Scientist: The target is a type II toxin-antitoxin system RelE/ParE family toxin from Coriobacteriia: MAEAQQEYRDIVGYLVSMSRSEQAARNFMEEFDKQVNLVAENPELYGLSRVPELAERGYRCAPMNNYIALYKVADGQIVVCRIVHKSRDYARLL

The starting binder is: MVEVRVADGAAMATIFGNGGGSNSVPVIQRIPDPSDEDLAAFVRSAVRAAERFVREEREAAAR

Backbone model:
Amino acid sequence: MAEAQQEYRDIVGYLVSMSRSEQAARNFMEEFDKQVNLVAENPELYGLSRVPELAERGYRCAPMNNYIALYKVADGQIVVCRIVHKSRDYARLL
Amino acid sequence: MVEVRVADGAAMATIFGNGGGSNSVPVIQRIPDPSDEDLAAFVRSAVRAAERFVREEREAAAR
């Protein structure tokens, strides 16, 4: 089971240390905050996942530069499940 | 443990599931200009949502 908060931290750490680009890490953090606000304002802004198993479980994908956030909507609240690189095979995360 | 931050009309609570932890669930809700009471209610409902989410995911993965 993936942990979105830890994945967020891992992405930031990777961008700072491996790419040696503090600006890339800052851009990612800003994009995350932007998407959080957009989804908070309109939880169904993004459609259900195109992966049938994820769609059946209510997962939606919010883009954030080269990453996506997999989230679900429950009672007006957004539960962020995973943050993964957009090239990754989402189906294997389940 | 619960960490809460508020920015630009949205509140986010991160609910940590265990110690040593890789288990954390961010819960977000739009709460424009929240009072302390609004945030307390948000935290209570966010904990319930995170617990439900973890239970549902465990059931989906288990046999």

Every structure and outcome here is a model's prediction, plausible but untested by experiment.

The first variant changes binder Arg30 to Pro and Ala46 to Lys. Arg30 rests on target Ala40 and Glu41, while Ala46 grazes target Gln77. Would the pair help or hurt?

Colleague: Hurt badly, in the prediction, leaving no reliable bound arrangement. Proline may distort the third strand, or lysine may crowd the helix's contact with the target.

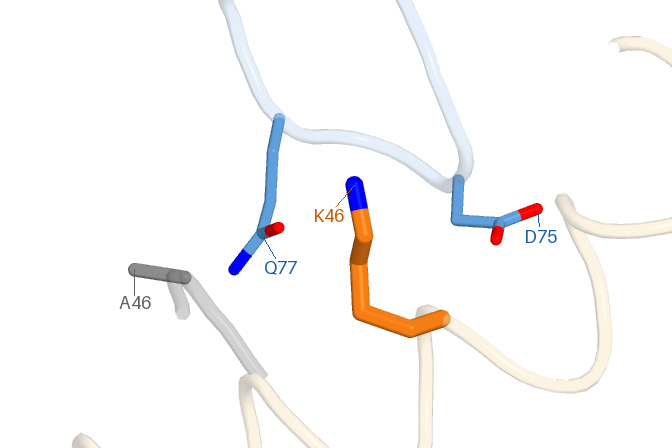
Ala46 to Lys, overlaid on the earlier pose near target Asp75 and Gln77, with the old side chain gray, the new orange and target residues blue. Throughout, dashed lines are the polar contacts of just the one model drawn; a bond that most other predictions lack is treated as absent in the text.

Scientist: Binder Ala10, on the second strand, just reaches target Asn37 and Ala40. Is the Ala10 to Val variant a stronger binder?

Colleague: Yes, it is predicted to be stronger and becomes the best design so far. Valine settles against both residues, its extra methyl groups probably filling space beside the target's helix.

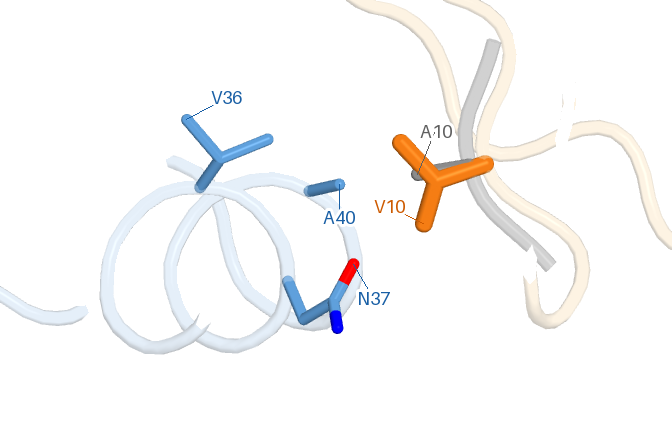
Ala10 to Val, with target Val36, Asn37 and Ala40.

Scientist: Binder Gly21, in a loop, brushes target Ala2. Could Gly21 to Trp cost some grip?

Colleague: No, the modelled grip stays about the same, and glycine remains. The tryptophan finds no lasting partner, so its large ring apparently has little to contribute.

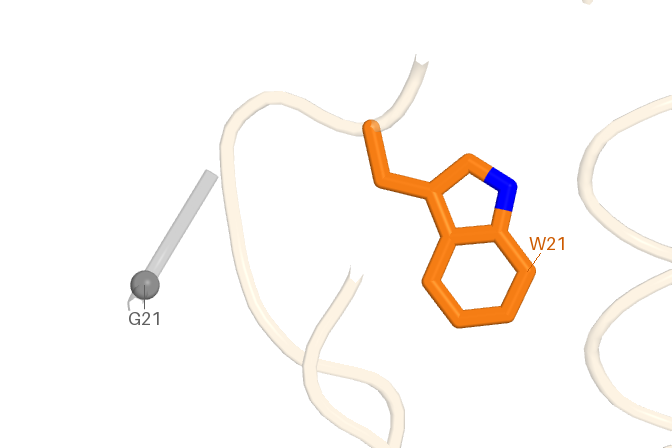
Gly21 to Trp, with the old binder overlaid on the new pose.

Scientist: In the binder's helix, Ala46 and Ala49 lightly touch target Gln77, and Ala49 also grazes target Val79. Is Ala46 to Ser with Ala49 to Leu beneficial, detrimental or neutral?

Colleague: Neutral, as computed, so neither is kept. Serine hydrogen-bonds to target Gln77, and leucine lies against target Ala74, Gln77 and Val79. These contacts don't explain the lack of gain.

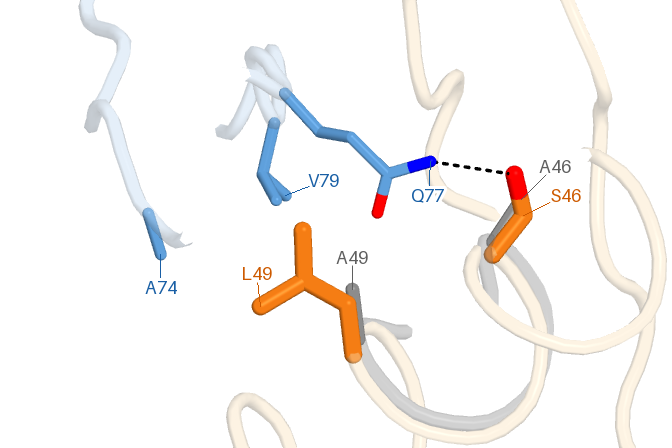
Ala46 to Ser and Ala49 to Leu, with target Ala74, Gln77 and Val79.

Scientist: Binder Ala7, on the first strand, has no stable contact, while Phe53 in the helix covers target Tyr59, Lys72, Val79 and Cys81. Tighter or looser after Ala7 to Arg and Phe53 to Val?

Colleague: Tighter, the model predicts, and both carry forward. Arginine forms a salt bridge with target Asp33, while valine keeps only target Lys72 and Val79. The binder's third strand also gains contacts. The charge pair may help, or the smaller valine may let that strand settle.

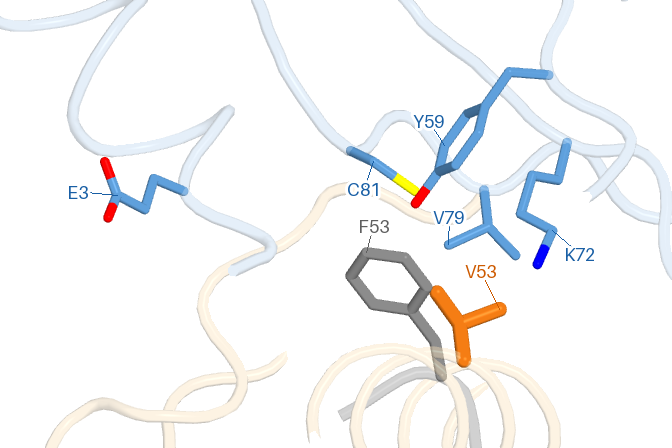
Phe53 to Val, with target Glu3, Tyr59, Lys72, Val79 and Cys81.

Scientist: Binder Asn23, on that strand, has no steady partner. Does the Asn23 to Tyr variant hold on more tightly?

Colleague: Seemingly yes, by prediction, and it is kept. Tyrosine leans on target Ala2, and binder Ser24 gains a hydrogen bond to the backbone of target Gln6. The ring may steady the target's N-terminal stretch.

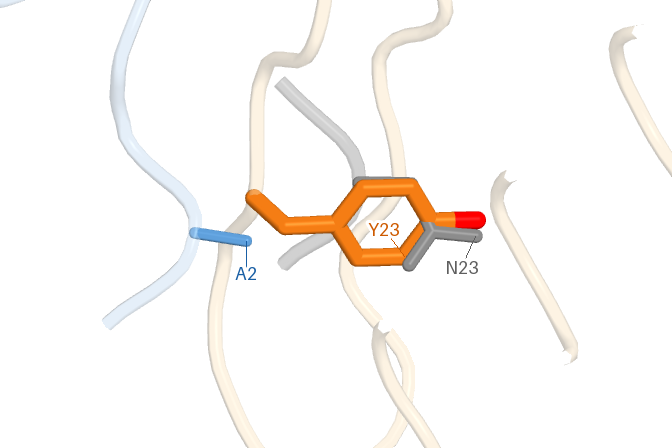
Asn23 to Tyr, with target Ala2.

Scientist: Would Ala46 to Leu alone help or hurt, where the binder's helix skims target Gln77?

Colleague: It is predicted to hurt severely, and no dependable complex emerges. Since serine was tolerated, this position probably has room only for a small side chain.

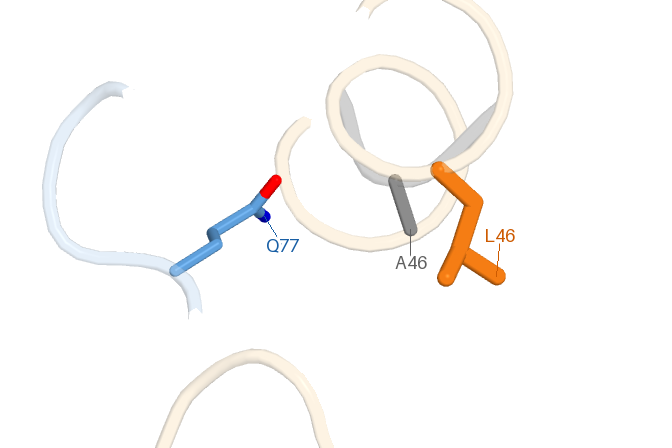
Ala46 to Leu, overlaid on the earlier pose near target Gln77.

Scientist: Binder Ser24 pairs its backbone with target Ala2, Ala4 and Gln5, and its hydroxyl bonds to the backbone of target Gln6. Is the Ser24 to Met variant stronger than the best design so far?

Colleague: No, it is computed to be weaker. Methionine preserves the backbone pairing and touches target Gln6, but lacks the hydroxyl, a likely cause. Binder Phe16 also loses contact with target Gln5.

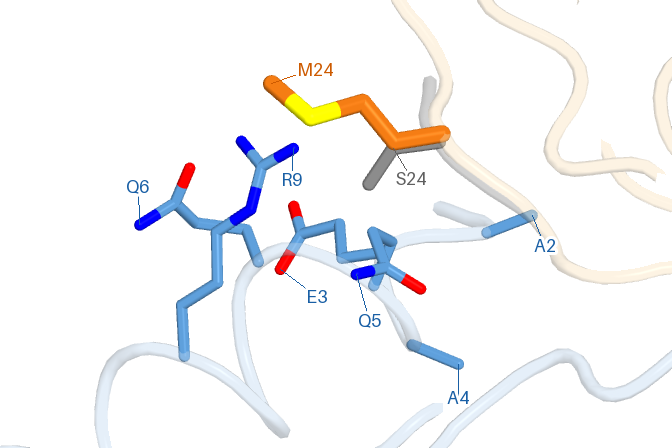
Ser24 to Met, with target Ala2 through Gln6 and Arg9.

Scientist: Binder Pro26, in the third strand, touches target Val80 and shares a backbone hydrogen bond with it. Could Pro26 to Trp loosen the grip?

Colleague: No, the expected grip is much as before, and proline stays. Tryptophan keeps those contacts and adds target Ala4, Gln5, Tyr8, Phe32 and Ile83, but binder Val27 leaves target Val79. Accommodating the bulk may offset the added packing.

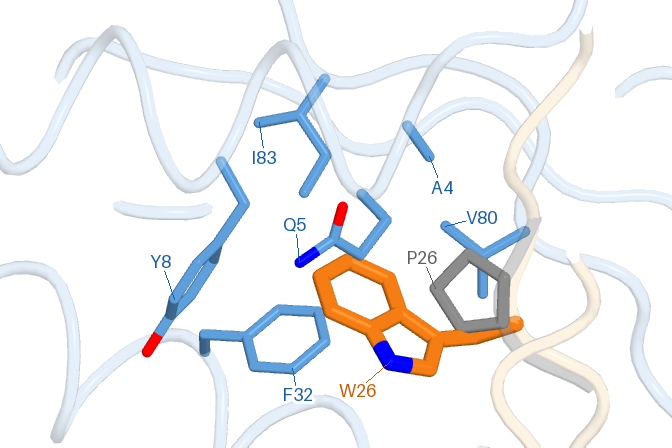
Pro26 to Trp, with target Ala4, Gln5, Tyr8, Phe32, Val80 and Ile83.

Scientist: The binder's helix has salt bridges from Glu56 and Glu57 to target Lys72, and Glu57 also engages target Arg57 and Tyr59. How would you label Glu56 to Gln with Glu57 to Arg?

Colleague: Strongly detrimental, in the model. Glutamine still hydrogen-bonds to target Lys72, but the original salt bridges vanish. The new arginine pairs with target Glu3 yet lies near target Arg82. This positive patch probably disfavors another positive charge.

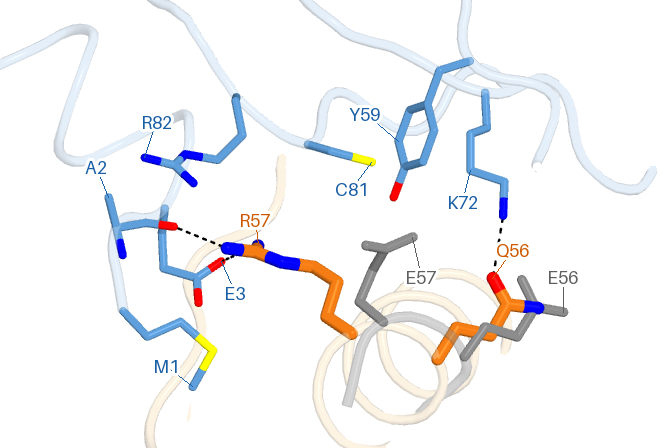
Glu56 to Gln and Glu57 to Arg, with target residues including Glu3, Tyr59, Lys72 and Arg82.

Scientist: Binder Pro26 sits on target Val80, while Ala41 in the binder's helix has no regular contact. Tighter or looser after Pro26 to Tyr and Ala41 to Arg?

Colleague: Predicted binding is tighter, and both join the best design so far. Tyrosine keeps the backbone bond and nestles among target Ala4, Gln5, Tyr8, Phe32 and Val80. Arginine finds no steady partner, so aromatic packing seems the likelier cause, though neither mutation is tested alone.

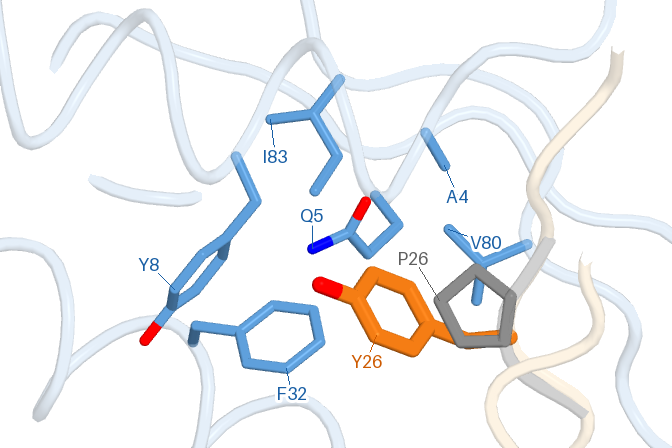
Pro26 to Tyr, with target Ala4, Gln5, Tyr8, Phe32, Val80 and Ile83.

Scientist: Binder Ser45 hydrogen-bonds to target Gln77, and binder Glu57 engages target Arg57, Tyr59 and Lys72. Does a variant with Ser45 to His and Glu57 to Trp hold more tightly?

Colleague: Seemingly not; the computed grip is similar, and neither is kept. Histidine hardly reaches target Gln77, while tryptophan meets target Leu54, Tyr59, Leu70, Arg82, Leu93 and Leu94. Hydrophobic packing may compensate for the lost polar bonds.

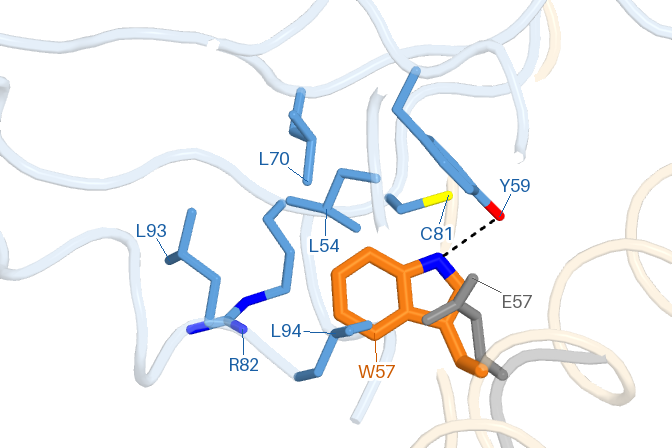
Glu57 to Trp, with target residues including Leu54, Tyr59, Leu70, Leu93 and Leu94.

Scientist: Binder Ser24's hydroxyl now bonds to the backbone of target Gln5 and Gln6, and binder Val27 rests on target Gln77. Would Ser24 to Ile with Val27 to Gly help or hurt?

Colleague: Hurt greatly, by prediction. Isoleucine keeps the backbone pairing but loses the hydroxyl's bonds, and glycine only brushes target Ile78. Glycine's flexibility may also destabilize the strand, so either mutation could be responsible.

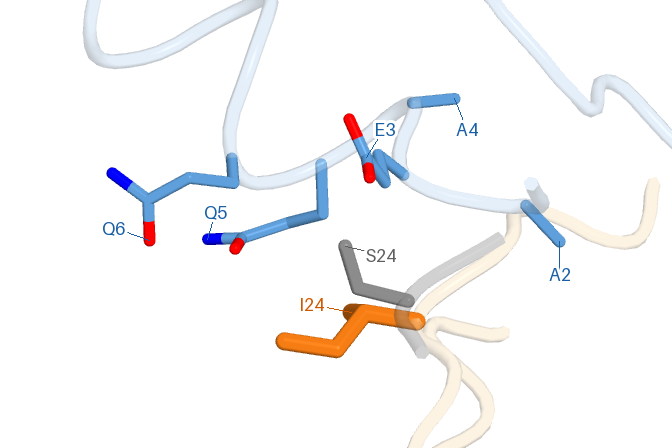
Ser24 to Ile, with target Ala2 through Gln6.

Scientist: Binder Arg5 forms a salt bridge with target Asp33, and binder Tyr26 sits by target Tyr8, Phe32 and Val80. Do Arg5 to Glu and Tyr26 to Ile make a stronger binder?

Colleague: No, a weaker one, as modelled. Glutamate loses the bridge, and isoleucine no longer packs against target Tyr8 or Val80. Charge repulsion and poorer filling could both contribute.

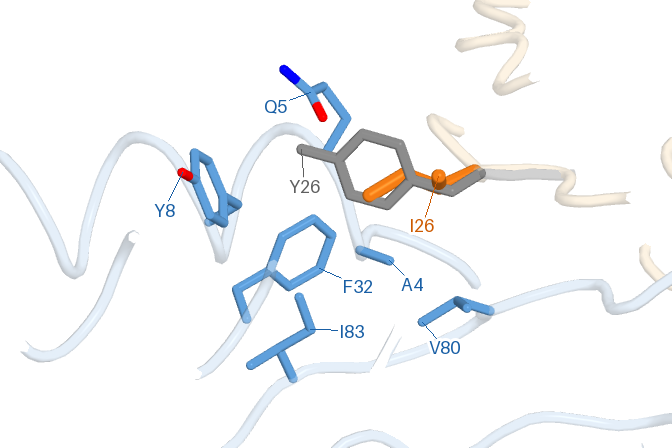
Tyr26 to Ile, with target Ala4, Gln5, Tyr8, Phe32, Val80 and Ile83.

Scientist: Binder Val25 touches target Ala2 and Val79, next to binder Tyr26 in its aromatic pocket. Could Val25 to Pro with Tyr26 to Phe cost some grip?

Colleague: Yes, the predicted grip loosens sharply. Both positions keep their partners, but binder Ser24 loses its bonds to target Gln5 and Gln6. Proline may bend the strand, although the missing tyrosine hydroxyl could also matter.

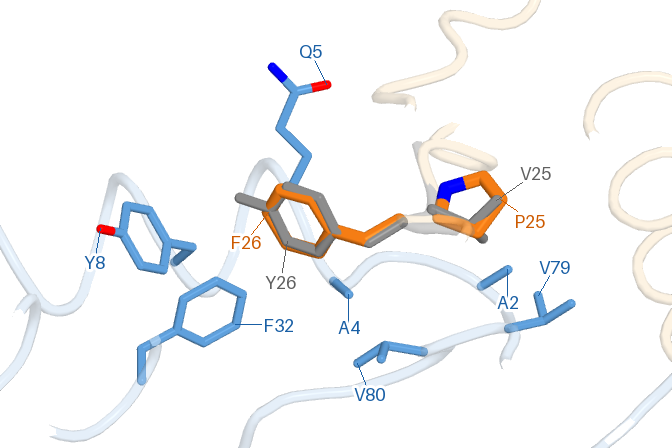
Val25 to Pro and Tyr26 to Phe, with target residues including Ala2, Tyr8, Phe32 and Val79.

Scientist: Binder Phe16, on the second strand, lies against target Gln5. Is Phe16 to Trp beneficial, detrimental or neutral?

Colleague: Neutral in the prediction, so phenylalanine stays. Tryptophan makes no lasting contact, but binder Ser24 and Arg30 gain polar bonds, which may balance the loss.

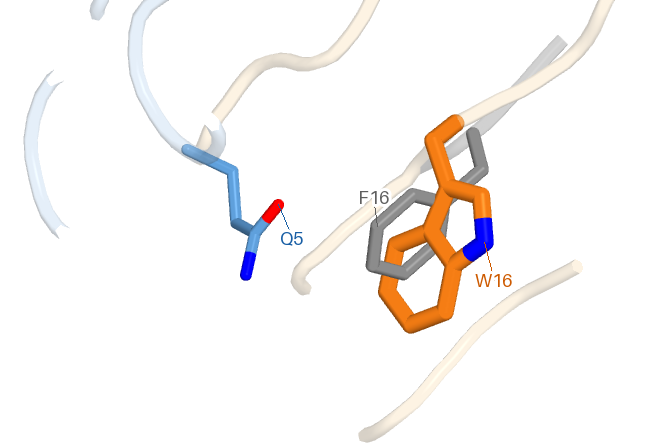
Phe16 to Trp, with target Gln5.

Scientist: Binder Ser24 bonds to the target's N-terminal backbone, and binder Ala46 grazes target Gln77. Tighter or looser after Ser24 to Ile and Ala46 to Gln?

Colleague: Far looser is the prediction, with no trustworthy placement of the binder. That fits both crowding at position 46 and the loss of serine's hydroxyl, without separating them.

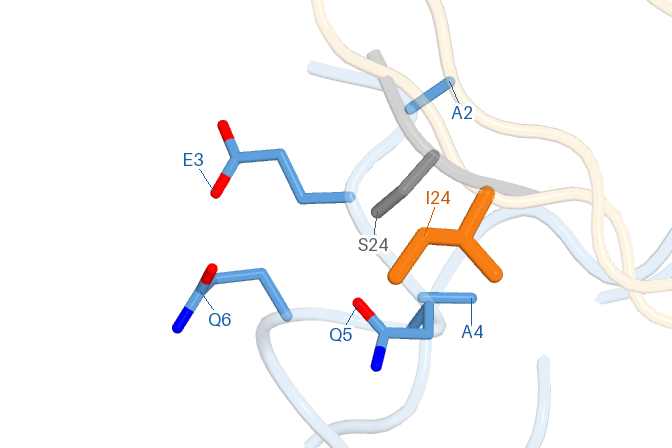
Ser24 to Ile, overlaid on the earlier pose near target Ala2 through Gln6.

Scientist: Binder Met12, on the second strand, presses against target Phe32. Does the Met12 to Ser variant hold more tightly?

Colleague: Seemingly not; its modelled grip loosens. Serine has no steady contact, probably being too short and polar to cover that ring.

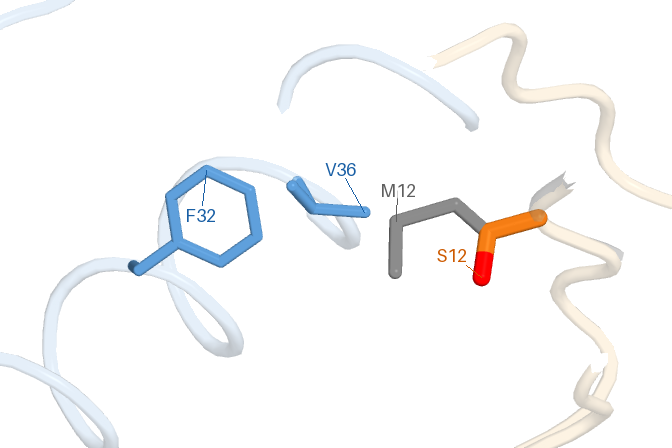
Met12 to Ser, with target Phe32 and Val36.

Scientist: Would binder Met12 to Trp help or hurt at that same contact with target Phe32?

Colleague: Hurt, the model says. Tryptophan reaches target Phe32, Asp33 and Val36, but binder Ile28 loses its packing against target Ala40 and Ile78. The bulky ring may push the neighboring surfaces apart.

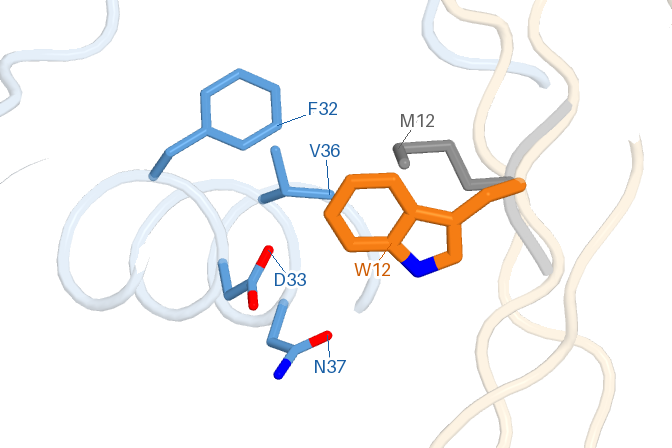
Met12 to Trp, with target Phe32, Asp33, Val36 and Asn37.

Scientist: Which design is best overall?

Colleague: The one combining Ala7 to Arg, Ala10 to Val, Asn23 to Tyr, Pro26 to Tyr, Ala41 to Arg and Phe53 to Val. It is predicted to be far better than the start, with a confidently modelled interface: MVEVRVRDGVAMATIFGNGGGSYSVYVIQRIPDPSDEDLARFVRSAVRAAERVVREEREAAAR

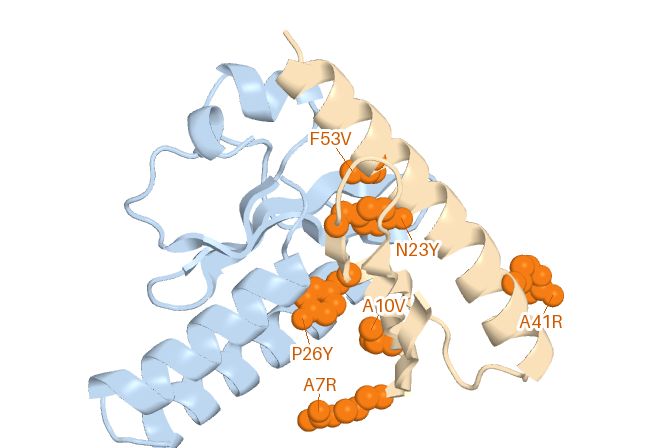
The final complex, with the target pale blue, the binder pale orange and side chains that differ from the start as orange spheres.

Scientist: What does this target want from a binder?

Colleague: The predictions favor a strand whose positions 24, 26 and 28 pair with the backbone of target Ala2, Ala4, Val80 and Ile78. Along it they favor tyrosine at 23, serine's hydroxyl at 24 and probably tyrosine at 26. Moderately sized hydrophobic residues, binder Val10 and Met12, suit the target's helix, while binder Arg5 and Arg7 meet target Asp33. On the binder's helix, Arg52 pairs with target Asp75 and glutamates at 56 and 57 complement target Lys72, though tryptophan at 57 appears tolerable.

The predictions argue against large residues at binder position 46, a much smaller or bulkier one at 12, and losing the hydroxyl at 24. Paired mutations suggest, less certainly, avoiding proline at 25 or 30, glycine at 27, and charge reversals at 5 or 57.